Client: What is the most distinctive residue of this site?

Consultant: An aspartate where a loop rich in serine and leucine meets a helix. The target is a carrier domain-containing protein, and the binder is an antibody Fv. All structures and binding outcomes here are computed predictions, and none is measured.

Client: These are the starting sequences, numbered sequentially along each chain.

Target: MSLTHGKLIGYLRESLNIAHADSESELFSSGLLDSVSMVNLLAFVEQTTGLAIRAEDVTLENFDTPSRIIRFAEASA

Antibody: VH: EVQLVESGGGLVQPGGSLRLSCAASGFTLSRYEMHWVRQAPGKGLEWVASINPGRGSISYADSVKGRFTISADTSKNTAYLQMNSLRAEDTAVYYCARFGFDEGPFALAYWGQGTLVTVSS VL: DIQMTQSPSSLSASVGDRVTITCRASQSSLYLLAWYQQKPGKAPKLLIYSASSRASGVPSRFSGSRSGTDFTLTISSLQPEDFATYYCQQLSSTSGGRITFGQGTKVEIK

Co-folded model of the target and the binder:
Amino acid sequence: MSLTHGKLIGYLRESLNIAHADSESELFSSGLLDSVSMVNLLAFVEQTTGLAIRAEDVTLENFDTPSRIIRFAEASA
Amino acid sequence: EVQLVESGGGLVQPGGSLRLSCAASGFTLSRYEMHWVRQAPGKGLEWVASINPGRGSISYADSVKGRFTISADTSKNTAYLQMNSLRAEDTAVYYCARFGFDEGPFALAYWGQGTLVTVSS
Amino acid sequence: DIQMTQSPSSLSASVGDRVTITCRASQSSLYLLAWYQQKPGKAPKLLIYSASSRASGVPSRFSGSRSGTDFTLTISSLQPEDFATYYCQQLSSTSGGRITFGQGTKVEIK
Repeated sequence: MSLTHGKLIGYLRESLNIAHADSESELFSSGLLDSVSMVNLLAFVEQTTGLAIRAEDVTLENFDTPSRIIRFAEASA
Repeated sequence: EVQLVESGGGLVQPGGSLRLSCAASGFTLSRYEMHWVRQAPGKGLEWVASINPGRGSISYADSVKGRFTISADTSKNTAYLQMNSLRAEDTAVYYCARFGFDEGPFALAYWGQGTLVTVSS
Repeated sequence: DIQMTQSPSSLSASVGDRVTITCRASQSSLYLLAWYQQKPGKAPKLLIYSASSRASGVPSRFSGSRSGTDFTLTISSLQPEDFATYYCQQLSSTSGGRITFGQGTKVEIK
């Protein structure tokens, strides 16, 4: 049920092919994700945490780096 | 200020070719996914193609696959749509649009004014 | 493959009326659906993203909502400048980033 840096970075590297992703890599603002990989990342976060991501939560502040995604997930738990 | 300017439209005979350009300013093209959307006279919007230059991913609508090629030249901050084997049904205004995240996730927040392509004998 | 059913195809209404336009999408994800306004001779303009979020500068009389796979655009009090054609749009999560538009709804002021 918890999302860790290891799980998230592992997913980014292995499933989304972002080979050098780290906790501060810009994901959505950098061009590293296309429309499909963006949806897959959000789905992965929902599946791992059990959260239902709301429309108003889909922002760069919440999602543009692994650190932000984890902070969002922790605050929403 | 984000701006998109299409050019390259015109009159062409069936079977002919045209290349459309989408000159971008106010943002770095390699950071965004770009889309071409067309609208035949009096008709609705039809998605045509997309390119994400940073990730290197490309997609096409079935109606244009094999005939159209989307590309980008990041050094010129410009996207292109090469249209070959044109047919009468390709007659439309062609828009380029930027797929954004912070200003409209999963939506096309910025559009150009469009360029008219007419395929006619 | 995404299928979008937008209704009605056209409507006539008076200034001040409440107008409702519906899209039925093949997927229920909130963040994948958007609404656009297009006036004659102009490019489309984003109104609503993520089913219910207003784009910058869009008046509060425009709102979006979802019930299952049914998505609704509402104009709470129609104004003369709202004469336009409206499109819904969905991004395919399964078809390689393809976008599908509804067929459009033309709103005419009586």

The first candidate is light-chain G97R. That CDR-L3 glycine only grazes target S35 and V36. What happens?

Consultant: The calculation strongly disfavors it and finds no reliable pose. Arginine may be too bulky here, or the loop may need glycine's flexibility.

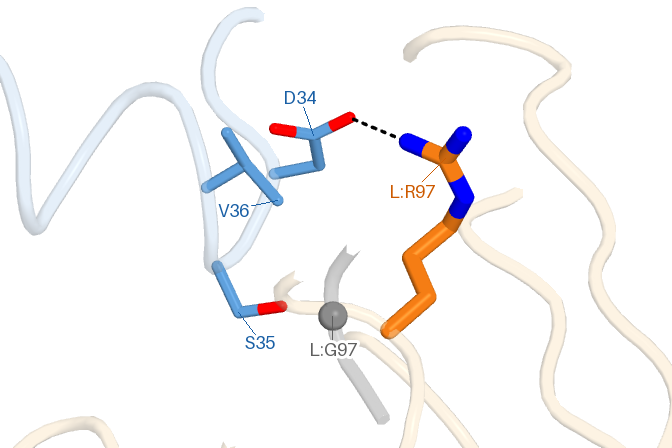
Light-chain G97R near target D34, S35 and V36, with old side chains gray, new ones orange and target residues blue. Each close-up shows one of several predicted models, with close polar atoms joined by dashes; only those that persist from model to model count as bonds in the text.

Client: What about heavy-chain R31K with F101V? R31, in CDR-H1, forms a salt bridge with target E26 and hydrogen bonds to the S29 and G31 backbone. F101, in CDR-H3, rests against target F28, V58, T59 and L60.

Consultant: Predicted affinity falls. The pose shifts, lysine hardly reaches target S30 and G31, and valine packs only against S29. Valine probably covers too little of the hydrophobic patch, though either mutation could be responsible.

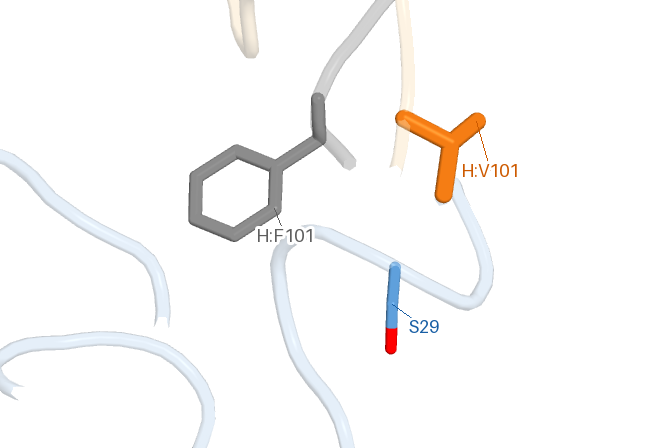
Heavy-chain F101V beside target S29, with the old binder laid onto the new pose.

Client: And heavy-chain F99L? This CDR-H3 ring lies against target S35.

Consultant: The modelled interface is essentially unchanged. Leucine makes the same contact, so a ring seems unnecessary. The starting design remains the running best.

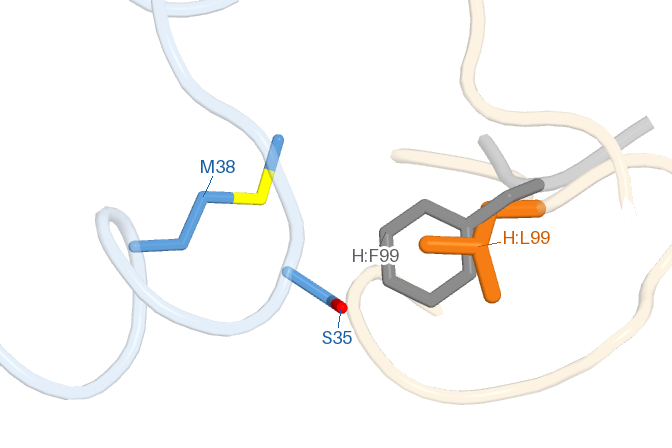
Heavy-chain F99L near target S35 and M38.

Client: Light-chain S52G removes a CDR-L2 side chain that brushes target A55. Does it matter?

Consultant: Predicted affinity stays about level, and the mutation is not kept. Glycine has no steady contact, suggesting that serine contributes little.

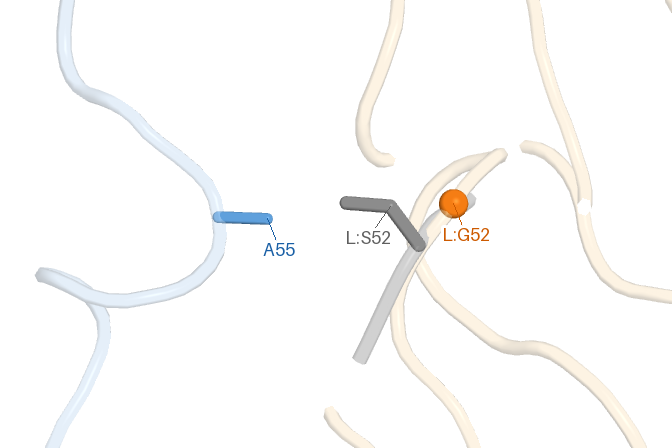
Light-chain S52G near target A55.

Client: Suppose heavy-chain R31Y and F101L replace the arginine at target E26 and the ring at F28 and L60.

Consultant: The modelled interface deteriorates. Tyrosine packs on target S30 without the salt bridge, while leucine reaches S29 and L60 but misses F28, V58 and T59. Both losses could matter.

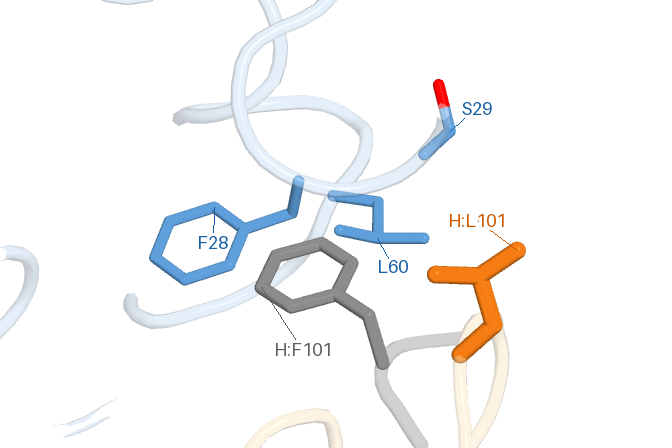
Heavy-chain F101L near target F28, S29 and L60, with the old binder laid onto the new pose.

Client: What if heavy-chain R31N, at that same arginine, accompanies light-chain L91S? L91, in CDR-L3, packs against target S35.

Consultant: This pair is disfavored by the calculation. Asparagine keeps only the target S30 contact, and serine has no stable partner. Both side chains are probably too short to replace what is lost.

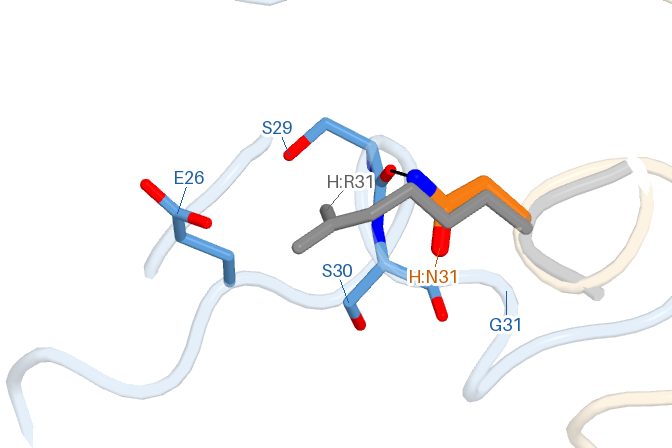
Heavy-chain R31N near target E26, S29, S30 and G31.

Client: Next come heavy-chain R55G and D102L. R55, in CDR-H2, forms a salt bridge with target D34, hydrogen bonds to the L16, G31 and L32 backbone, and lies along L32 and L33. D102 touches target L60.

Consultant: Predicted affinity drops. Leucine still meets target L60, but glycine retains only the backbone bond to G31. Losing arginine's charge and hydrogen bond donors is the likelier cause.

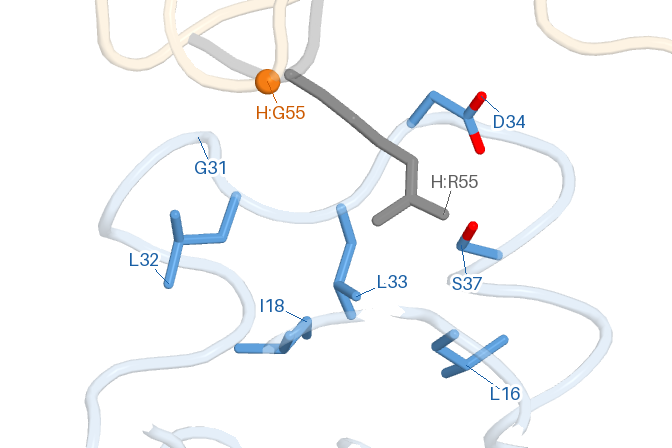
Heavy-chain R55G near target L16, L32 and D34.

Client: How about heavy-chain F99Q with light-chain S53I? The phenylalanine packs on target S35, and the CDR-L2 serine just skims A55.

Consultant: The calculation favors this candidate, which becomes the running best. Glutamine only brushes target S35, while isoleucine packs against A55 and E56. That added nonpolar surface may explain the gain, but neither mutation appears alone.

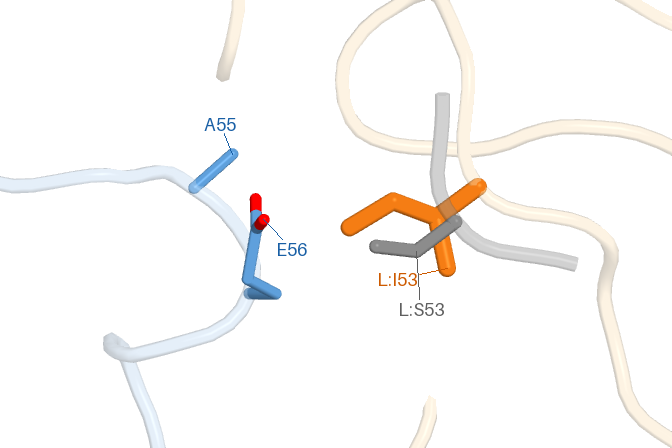
Light-chain S53I beside target A55 and E56.

Client: On that background, consider heavy-chain R55L and F101S. R55 still holds target D34 and its loop, and F101 now contacts F28, M38 and L60.

Consultant: The modelled interface deteriorates sharply, leaving no dependable pose. Leucine cannot form a salt bridge and serine offers little hydrophobic surface, so the pair plausibly removes anchors on both sides of the site.

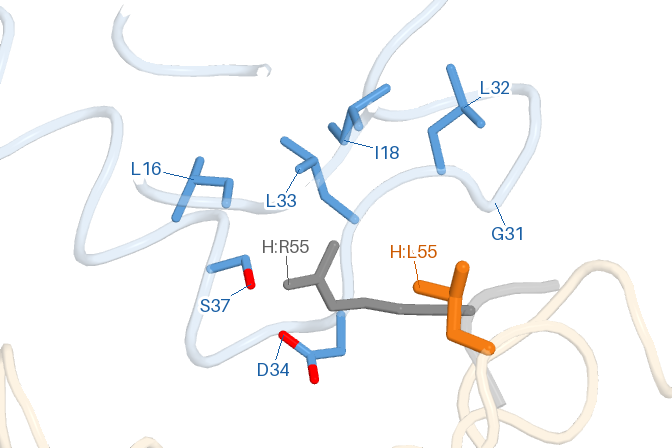
Heavy-chain R55L near target L16, L32 and D34.

Client: And heavy-chain R31T with light-chain I53F? The arginine engages target E26, S29 and S30, and the isoleucine covers A55 and E56.

Consultant: The calculation disfavors them. Threonine scarcely contacts target S30 and G31, and phenylalanine trades A55 for T59. Threonine may lack reach, or the ring may fit less well than isoleucine.

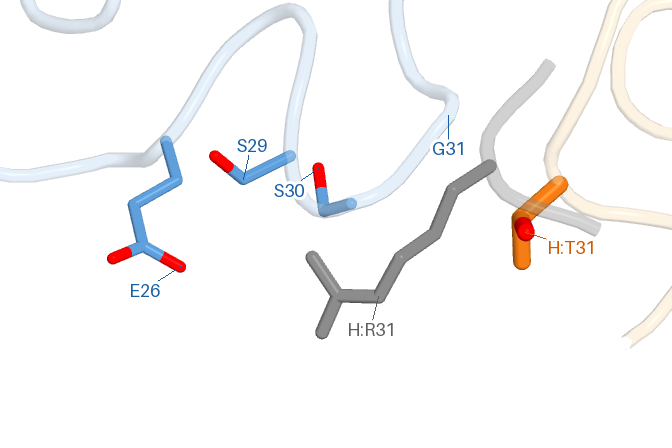
Heavy-chain R31T near target E26, S29, S30 and G31.

Client: What of light-chain I53G and L91F? These replace the isoleucine on target A55 and E56 and the leucine on S35.

Consultant: Predicted affinity falls. Phenylalanine spreads across target S35, V36 and V39, but glycine makes no lasting contact. Either the extra packing fails to repay the loss of isoleucine, or the ring itself is a poor fit.

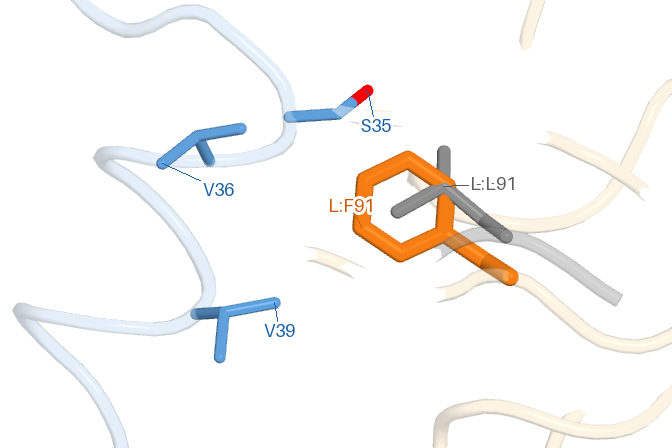
Light-chain L91F against target S35, V36 and V39.

Client: Take heavy-chain N52L by itself. This CDR-H2 asparagine hydrogen bonds to the target L33 backbone and touches D34.

Consultant: Predicted affinity rises, and the mutation joins the running best. Leucine gives up the hydrogen bond but packs on target G31, L33 and D34. Covering this loop appears to be worth more than that polar contact.

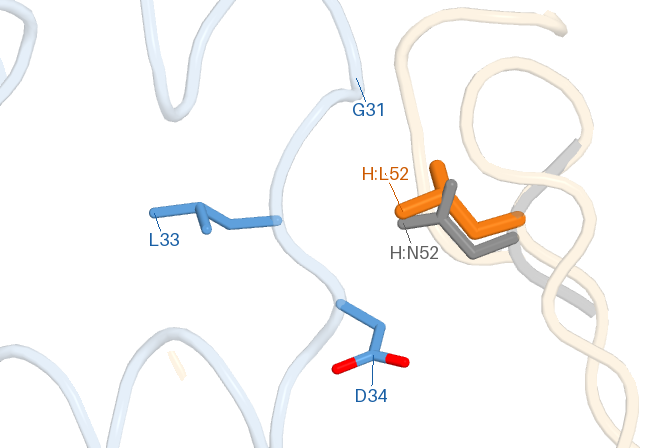
Heavy-chain N52L against target G31, L33 and D34.

Client: Then heavy-chain L52H with light-chain S93E? The leucine covers that loop, and the CDR-L3 serine sits against target V39.

Consultant: Here the modelled interface deteriorates. Histidine restores the bond to the target L33 backbone, and glutamate still touches V39, but heavy-chain Q99 loses a hydrogen bond it now makes to target S35. A charge beside valine may be costly, or histidine may pack less well.

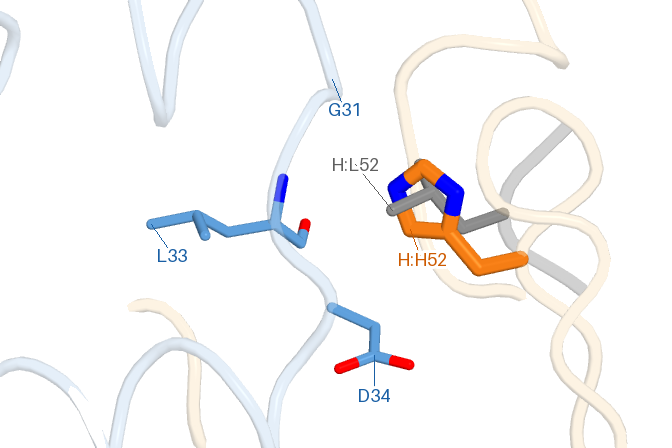
Heavy-chain L52H near target G31, L33 and D34.

Client: How do heavy-chain R31Y and G54R fare? In the running best, R31 simply packs on target S29 and S30, and G54, in CDR-H2, barely reaches G31.

Consultant: They are favored by the calculation, and both carry forward. Tyrosine keeps the same contacts, while the new arginine hydrogen bonds to the target S30 backbone and packs on G31 and L32. That points to G54R, without isolating it. R31Y was also in an earlier disfavored pair, but there it displaced a salt bridge and came with F101L.

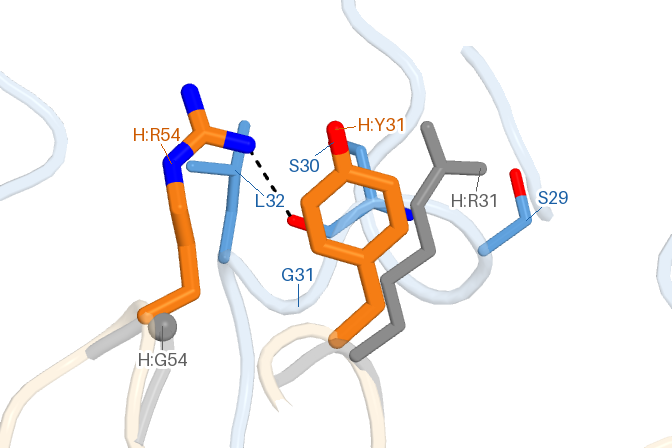
Heavy-chain R31Y and G54R along target S29, S30, G31 and L32.

Client: What follows from heavy-chain Y31N and R55A? The tyrosine lies on target S29 and S30, and the arginine grips D34 and the nearby backbone.

Consultant: Predicted affinity declines. Asparagine touches only target S30, and alanine keeps only the G31 backbone bond. Heavy-chain R54 also loses its hydrogen bond, so it apparently cannot stand in for R55.

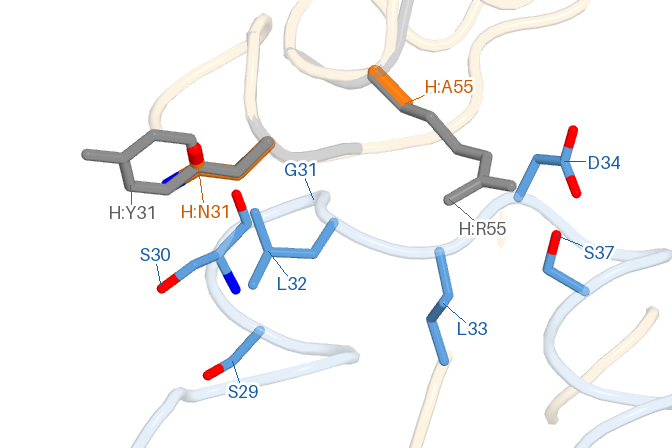
Heavy-chain R55A and Y31N near target S29, S30, L32 and D34.

Client: And heavy-chain R55F with S57G? Both original residues engage target D34, the arginine through a salt bridge and the serine through a hydrogen bond.

Consultant: The calculation disfavors this heavily. Phenylalanine packs on target L33 and D34 without those polar bonds, glycine makes no steady contact, and heavy-chain R54 slips off target G31 and L32. Covering a carboxylate while removing its partners is probably expensive.

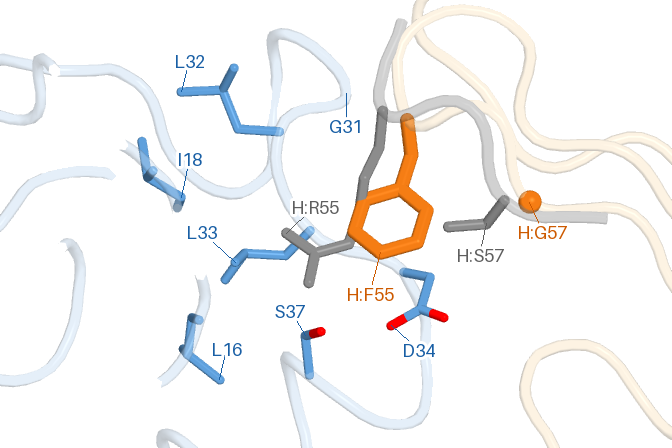
Heavy-chain R55F and S57G near target L32, L33 and D34.

Client: Which design is best overall?

Consultant: The one with heavy-chain R31Y, N52L, G54R and F99Q and light-chain S53I. Its modelled interface is confident, and its predicted affinity is far above that of the start.

Its sequence: VH: EVQLVESGGGLVQPGGSLRLSCAASGFTLSYYEMHWVRQAPGKGLEWVASILPRRGSISYADSVKGRFTISADTSKNTAYLQMNSLRAEDTAVYYCARQGFDEGPFALAYWGQGTLVTVSS VL: DIQMTQSPSSLSASVGDRVTITCRASQSSLYLLAWYQQKPGKAPKLLIYSASIRASGVPSRFSGSRSGTDFTLTISSLQPEDFATYYCQQLSSTSGGRITFGQGTKVEIK

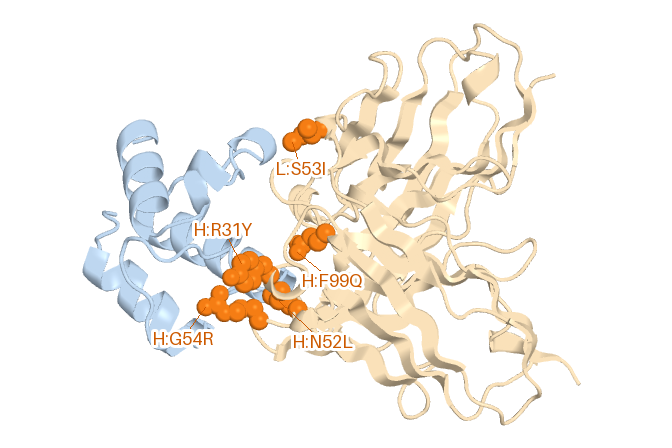
The final complex, with target pale blue, binder pale orange and side chains that differ from the start as orange spheres.

Client: So what does this target want from a binder?

Consultant: The predictions favor polar partners for target D34 and its loop, namely arginine at heavy-chain 55 and serine at 57. Beside them, leucine at heavy-chain 52 is the only gain traced to a single mutation, while arginine at 54 and tyrosine at 31 extend the coverage. Target S35 takes hydrogen bonds from heavy-chain E33 and Q99, although position 99 also tolerates hydrophobic residues.

Elsewhere they favor nonpolar packing: heavy-chain F101 on target F28, M38 and L60, and a medium-sized side chain such as light-chain I53 on target A55 and E56. Heavy-chain F106 and light-chain Y31 also cover the helix around target L42, though neither is varied.

They argue against arginine at light-chain 97 and, on the evidence of paired mutations only, against replacing heavy-chain R55, shrinking heavy-chain F101, or putting lysine, asparagine or threonine at heavy-chain 31.